An isoleucine on the face of a helix, a hydrophobic spot among lysines and glutamates, marks the site where a nanobody meets its target, a pyrin domain-containing protein from Durocryptodira. All structures and outcomes here are computed predictions, and none has been tested experimentally.

Target sequence: MSRKTPTDVLLQGLEDLAEQDFKKFIHKLPEFVFDDKPSIPWSKLEKADRIDAARLLKEHYGQESAVAVAIKIFSTLNLNNSAVKLEQEKETGKKIQSDSDS

Starting nanobody, numbered sequentially along the chain: QVQLVESGGGLVQPGGSLRLSCAASGFTFSTYSMGWFRQDPGKEREFVAALSWLDGTTAYADSVKGRFTISRDNAKNTLYLQMNNPKPEDTAVYYCARVLYIGGYFDVGRAAYWGQGTQVTVSS

This is the structural model for those sequences.
Amino acid sequence: MSRKTPTDVLLQGLEDLAEQDFKKFIHKLPEFVFDDKPSIPWSKLEKADRIDAARLLKEHYGQESAVAVAIKIFSTLNLNNSAVKLEQEKETGKKIQSDSDS
Amino acid sequence: QVQLVESGGGLVQPGGSLRLSCAASGFTFSTYSMGWFRQDPGKEREFVAALSWLDGTTAYADSVKGRFTISRDNAKNTLYLQMNNPKPEDTAVYYCARVLYIGGYFDVGRAAYWGQGTQVTVSS
């Protein structure tokens, strides 16, 4: 039984986008500032496919924050169903800490 | 490991003010929504306030609206509850927790990662 990593979640979210929406997503990244980190420069993005974009987000922001950045950009672009899918995976994909460790 | 540590509780006079703090560690604080809850002995915890990581949306229990303000400082990994004009019925142990914020709405019923709490006592 396979486990979804944050990177798997991110890539699935990008793969589910229509090409027009993926292009909009890519064009938002150079404008996007998160947690005072500088944006990913356009020179790295201009020929990126969905696999490249997921990798660049992970490398630039870190695995967990890459998903958060994608959620913010999807929301900004009014890609609400795509945003909700990522929000659900982000919020429920992590195990809640249990006090009953045995 | 996710840790939340509440502080700033104490004795306060009605009509005064008090600010609670919640120091967070073990996770990327800036990407999670947070909430404040409170509990009297022998009763269930009740929701007080929540703050969305995504768009800054807040929610408050009716009993505290206009008097309490939730805020956060992501650079300090700290959540705050400013308690203005507290009343004796605000006496409780206050806890912070992570809450879910999905589709523009909080799900405070699935709050998690409870700290030890901080006692607030409002003199009568």

That isoleucine is target Ile71, and together with Lys72 it lies under Trp53 and Leu54 of the binder's CDR2 loop. CDR1 reaches target Phe34, Asp35, Glu64, Ala68 and Lys90, while CDR3 runs along target Glu87, Gln88 and Glu91. Each design is made from the running best and compared with it, beginning with this nanobody.

## Design 1: Leu54Gln/Arg110Tyr

With Leu54Gln/Arg110Tyr, predicted affinity falls sharply. Binder Leu54 rests against target Ile71 and Lys72, while Arg110 in CDR3 only grazes target Thr92. The variant cannot be placed reliably, so its new contacts are unknown. A polar amide probably makes a poor partner for Ile71, although the two changes are not separated.

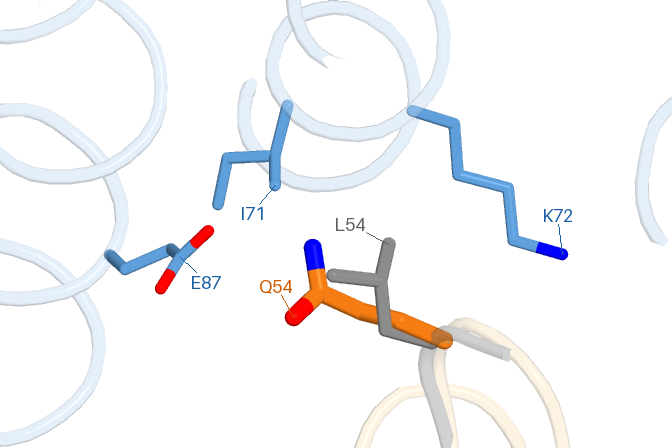
Leu54Gln is overlaid on the earlier pose near target Ile71, Lys72 and Glu87, with the old side chain gray, the new one orange and target residues blue. In every panel, a dashed line is a polar contact in that particular model; the discussion ignores those that don't recur across predictions.

## Design 2: Leu54Ser/Tyr101Phe

Leu54Ser/Tyr101Phe is a much poorer predicted binder, with no dependable binding geometry. Serine removes most of the hydrocarbon that covers target Ile71 and Lys72. Phenylalanine takes the hydroxyl from CDR3 Tyr101, which lightly touches target Glu87 and Glu91. Lost packing at position 54 is a plausible cause, but either change could contribute.

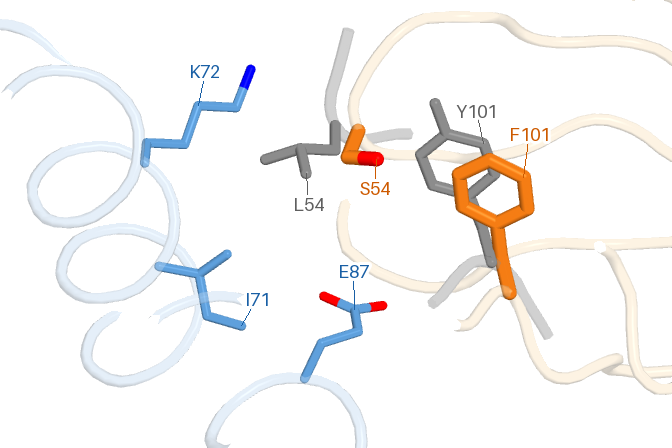
Leu54Ser/Tyr101Phe is shown with target Ile71, Lys72 and Glu87.

## Design 3: Arg110Lys

Arg110Lys leaves predicted affinity essentially unchanged, and the starting nanobody remains the running best. Lysine keeps the positive charge but gives up the faint contact with target Thr92. Elsewhere, binder Tyr32 gains packing against target Glu91, and binder Trp53 loses it against target Lys90. The arginine's touch on Thr92 appears to matter little.

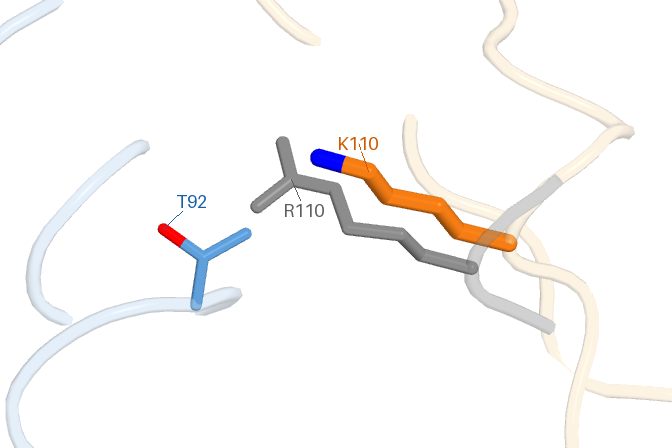
Arg110Lys is shown beside target Thr92.

## Design 4: Ser30Asn/Tyr101Ala

Ser30Asn/Tyr101Ala is far inferior by the score, and its position on the target is uncertain. In the running best, CDR1 Ser30 hydrogen-bonds to target Asp35, a bond that the longer asparagine may not reproduce. Binder Tyr101 has little direct contact, but its ring might support the shape of CDR3. Neither explanation is tested alone.

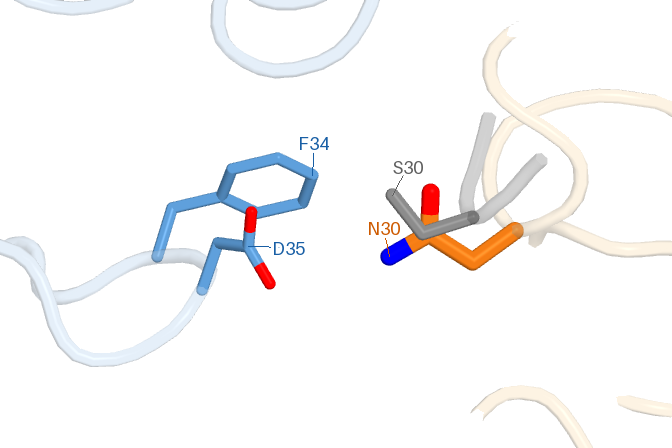
Ser30Asn is shown with target Phe34 and Asp35.

## Design 5: Leu54Phe/Gly103Leu

The modelled interface improves with Leu54Phe/Gly103Leu, which becomes the running best. Binder Phe54 still covers target Ile71 and Lys72, extends to Ser75 and adds a backbone hydrogen bond with Lys72. In CDR3, the backbone hydrogen bond from Gly103 to target Glu87 gives way to Leu103 packing against target Asn80 and Val84.

The nanobody also shifts. Its Thr28 adds packing and a backbone hydrogen bond with target Glu64, and its Trp53 hydrogen-bonds to target Glu87. Binder Ser30, Trp53 and Ile102 lose their respective contacts with target Asp35, Lys90 and Glu91. Broader hydrophobic coverage probably outweighs these losses, though the credit belongs to the pair.

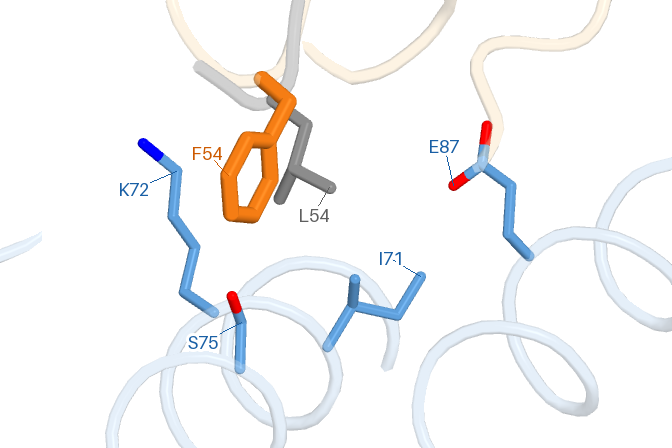
Leu54Phe is shown with target Ile71, Lys72, Ser75 and Glu87.

## Design 6: Thr31Glu

Thr31Glu is computed to be strongly unfavorable. CDR1 Thr31 nestles against target Phe34 and Ala68 and has a backbone hydrogen bond with Lys90, whereas the variant yields no trustworthy complex. Although the lysine offers a positive charge, glutamate would probably force a carboxylate into a tight, partly nonpolar space near target Glu64.

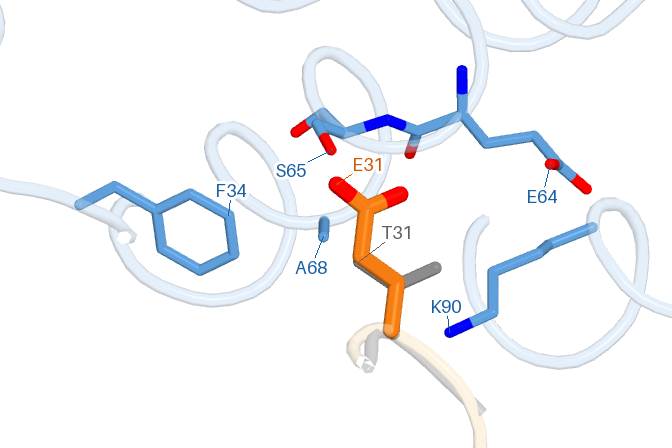
Thr31Glu is overlaid on the earlier pose among target Phe34, Glu64, Ala68 and Lys90.

## Design 7: Thr31Asp

Predicted affinity falls steeply with Thr31Asp, and again no reliable pose emerges. Aspartate is close to threonine in size, so excess length alone seems not to explain the glutamate result. More likely, the spot beside target Phe34 and Ala68 disfavors negative charge and benefits from threonine's methyl group.

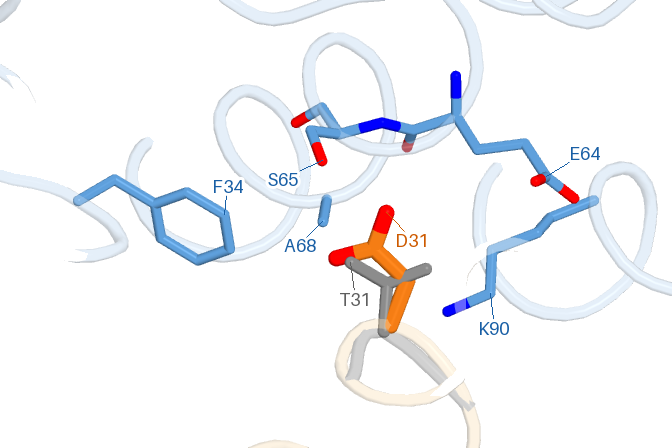
Thr31Asp is overlaid on the earlier pose among target Phe34, Glu64, Ala68 and Lys90.

## Design 8: Phe54Thr/Arg110His

Phe54Thr/Arg110His is a far poorer predicted binder and has no well-defined placement. Binder Phe54 spans target Ile71, Lys72 and Ser75, while binder Arg110 now just brushes target Gln88. The small, polar threonine is the likelier cause, in line with glutamine and serine at this position, although each of the three comes with a second change.

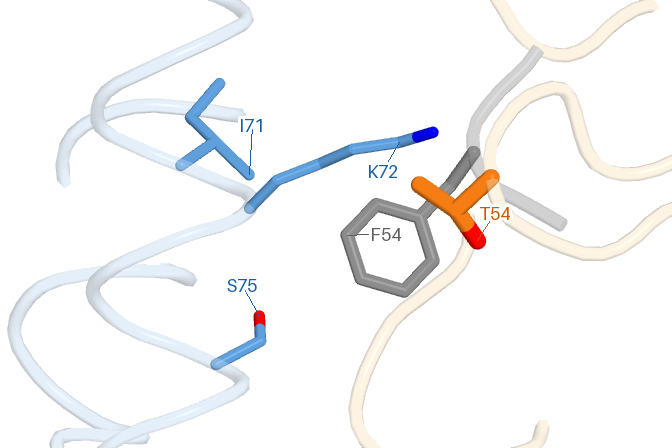
Phe54Thr is shown with target Ile71, Lys72 and Ser75.

## Design 9: Phe54Leu/Leu103Tyr

Under Phe54Leu/Leu103Tyr the modelled interface deteriorates severely, leaving no contacts that can be trusted. Leucine at binder position 54 already fits against target Ile71 and Lys72 in the starting nanobody, which casts suspicion on Tyr103. Its rigid ring may be too large where Leu103 meets target Asn80 and Val84, though losing Phe54 may also cost something.

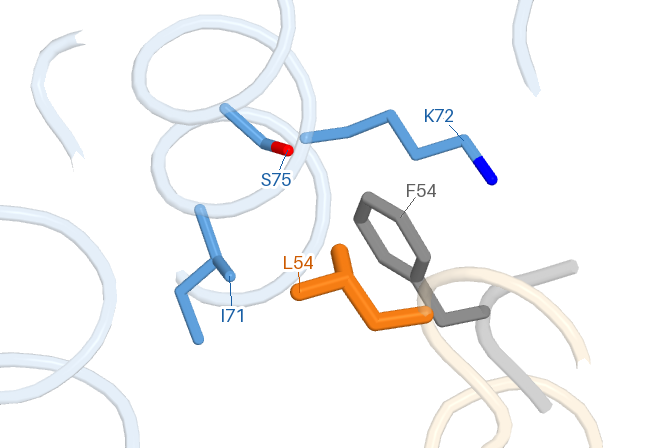
Phe54Leu is shown with target Ile71, Lys72 and Ser75.

## Design 10: Tyr32Lys/Ile102Trp

By the score, Tyr32Lys/Ile102Trp is greatly inferior, and the complex is poorly determined. CDR1 Tyr32 hydrogen-bonds to target Glu64 and lies against both Glu64 and Lys90, while CDR3 Ile102 contacts target Val84 and Glu87. A lysine could pair with Glu64, but it sacrifices the ring and may repel Lys90. Tryptophan may also crowd the target helix.

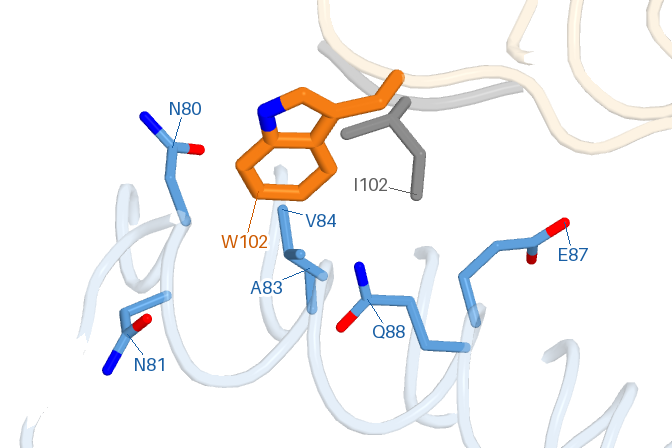
Ile102Trp is overlaid on the earlier pose near target Asn80, Val84, Glu87 and Gln88.

## Design 11: Ala112Phe

Predicted affinity rises with Ala112Phe, which joins Phe54 and Leu103 in the running best. Alanine at this CDR3 position makes no lasting contact, whereas phenylalanine reaches target Glu91. The ring probably lies along the glutamate's methylene groups, since even a charged residue offers some nonpolar surface. As the only change, it earns the credit.

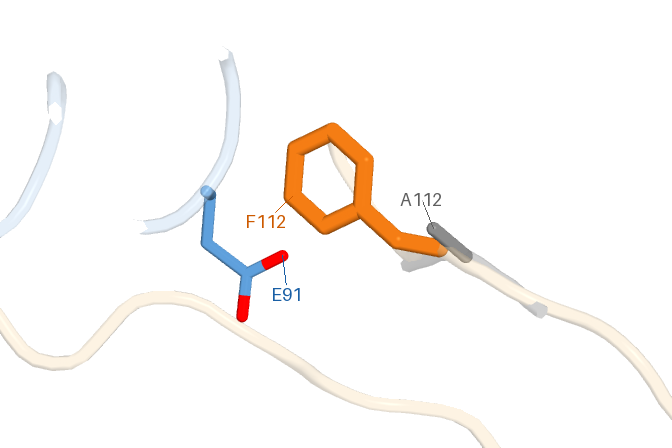
Ala112Phe is shown beside target Glu91.

## Design 12: Thr31Gly/Tyr113Phe

The pair Thr31Gly/Tyr113Phe is computed to be highly unfavorable. Binder Gly31 retains the backbone hydrogen bond with target Lys90 but has no side chain to set against Phe34 and Ala68. Its neighbor Tyr32 also loses the hydrogen bond to target Glu64. CDR3 position 113 only skims target Glu91 with either ring, so the damage probably arises in CDR1.

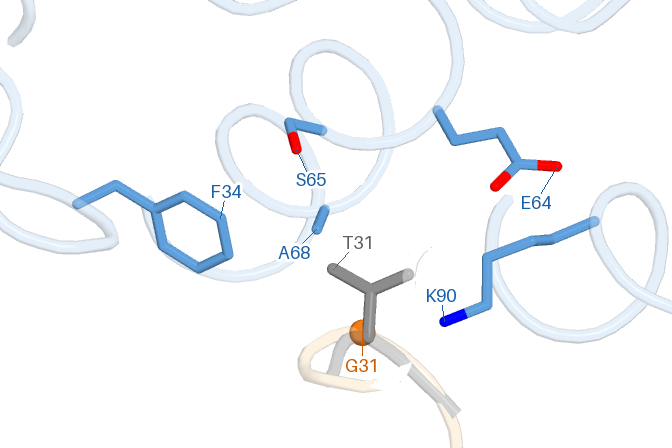
Thr31Gly is shown with target Phe34, Glu64, Ala68 and Lys90.

## Design 13: Arg98Ala/Tyr101Arg

Arg98Ala/Tyr101Arg makes a much poorer predicted binder, for which no credible pose is found. In the running best, CDR3 Arg98 lies against target Glu91 and forms a salt bridge with it, while binder Tyr101 scarcely reaches target Glu87. Alanine cannot form that bridge, and an arginine at position 101 apparently fails to compensate or does harm of its own.

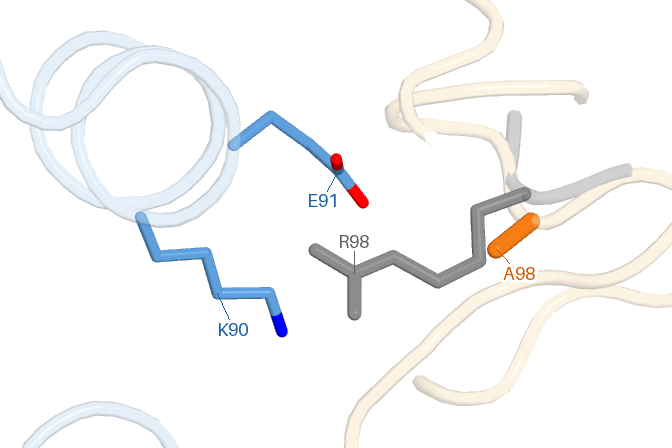
Arg98Ala is overlaid on the earlier pose near target Lys90 and Glu91.

## Design 14: Thr31Val/Ile102Thr

Thr31Val/Ile102Thr is superior by the score, and both changes pass into the running best. Binder Val31 keeps the contacts with target Phe34, Ala68 and Lys90 and adds packing against Glu64. Binder Thr102 stays on target Val84 and trades Gln88 for Glu87, while binder Tyr32 loses contact with target Glu91.

Valine preserves threonine's branched shape with a methyl in place of the hydroxyl, which plausibly suits a spot where acids and glycine fare badly. The smaller, polar Thr102 may suit the edge of Glu87. Their separate contributions are unknown.

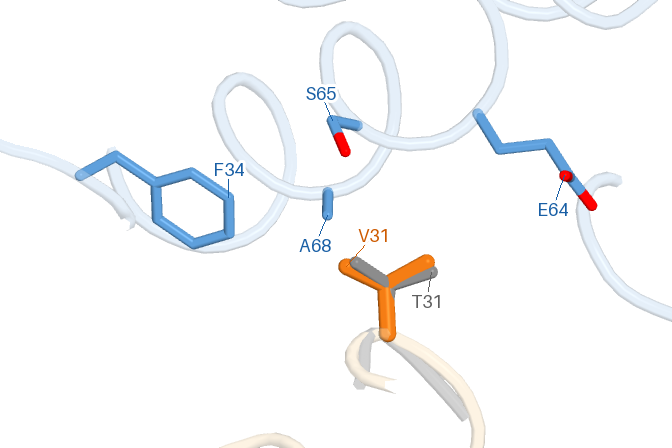
Thr31Val is shown with target Phe34, Glu64, Ser65 and Ala68.

## Design 15: Trp53Leu

The modelled interface deteriorates markedly with Trp53Leu. Binder Trp53 covers target Ala68, Ile71 and Lys72 and hydrogen-bonds to Glu87, whereas leucine makes only glancing contact with Ala68 and Ile71. Binder Phe54 picks up target Phe32 but loses Ile71, Ser75 and the backbone bond with Lys72. Hydrophobicity alone seems insufficient, as the indole supplies breadth, a hydrogen-bond donor and probably support for its neighbor.

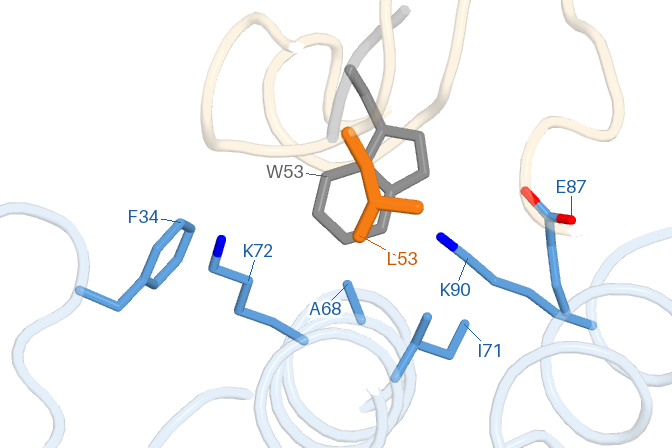
Trp53Leu is shown with target Ala68, Ile71, Lys72 and Glu87.

## Design 16: Arg98Lys

Arg98Lys brings a large fall in predicted affinity. The salt bridge and packing with target Glu91 disappear, and lysine only flits past Glu91 and Lys94. A new contact between binder Tyr113 and target Ile96 does not make up the difference. Because charge is conserved, arginine's reach and flat guanidinium group are probably what matter.

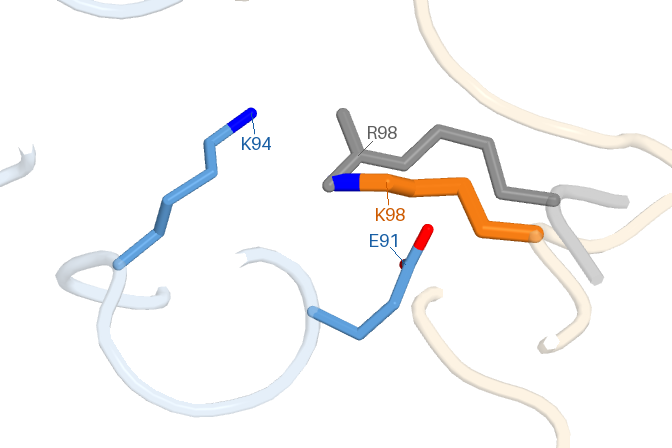
Arg98Lys is shown with target Glu91 and Lys94.

## The best design and what the predictions favor

The best overall is design 14, which carries Thr31Val/Leu54Phe/Ile102Thr/Gly103Leu/Ala112Phe. It is a far better predicted binder than the starting nanobody, and its interface is modelled with confidence.

Final sequence: QVQLVESGGGLVQPGGSLRLSCAASGFTFSVYSMGWFRQDPGKEREFVAALSWFDGTTAYADSVKGRFTISRDNAKNTLYLQMNNPKPEDTAVYYCARVLYTLGYFDVGRAFYWGQGTQVTVSS

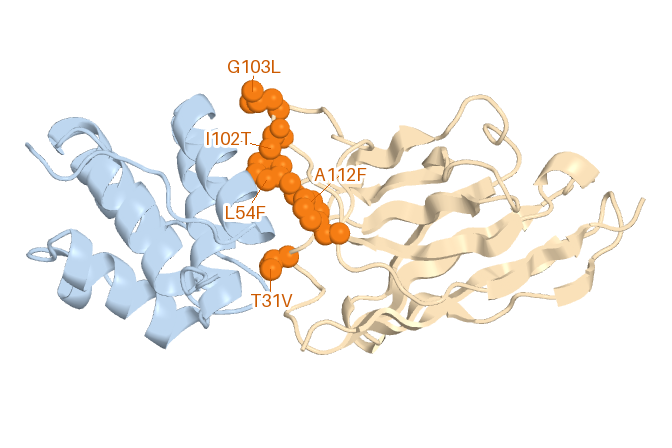
The final complex is shown with the target pale blue, the binder pale orange and the side chains that differ from the start as orange spheres.

The predictions favor two aromatic residues in CDR2, Trp53 and Phe54, over target Ile71 and Lys72, with the tryptophan also hydrogen-bonded to Glu87. In CDR1 they favor a small, branched, uncharged residue such as Val31 against target Phe34 and Ala68, while binder Thr28 and Tyr32 hydrogen-bond to target Glu64. In CDR3, Arg98 pairs with target Glu91, and binder Leu100 and Phe112 pack around that same glutamate. Moderately sized side chains, binder Thr102 and Leu103, cover target Val84.

Single changes give the clearest things to avoid in the binder: an acid at position 31, leucine at 53 and lysine at 98. Paired changes argue less directly against glycine at 31, lysine at 32, polar residues at 54, bulky aromatics at 102 or 103, and replacing Tyr101. Although the site is rich in charge, the predictions mostly favor well-fitted nonpolar side chains, held by a few precisely placed hydrogen bonds and an arginine salt bridge.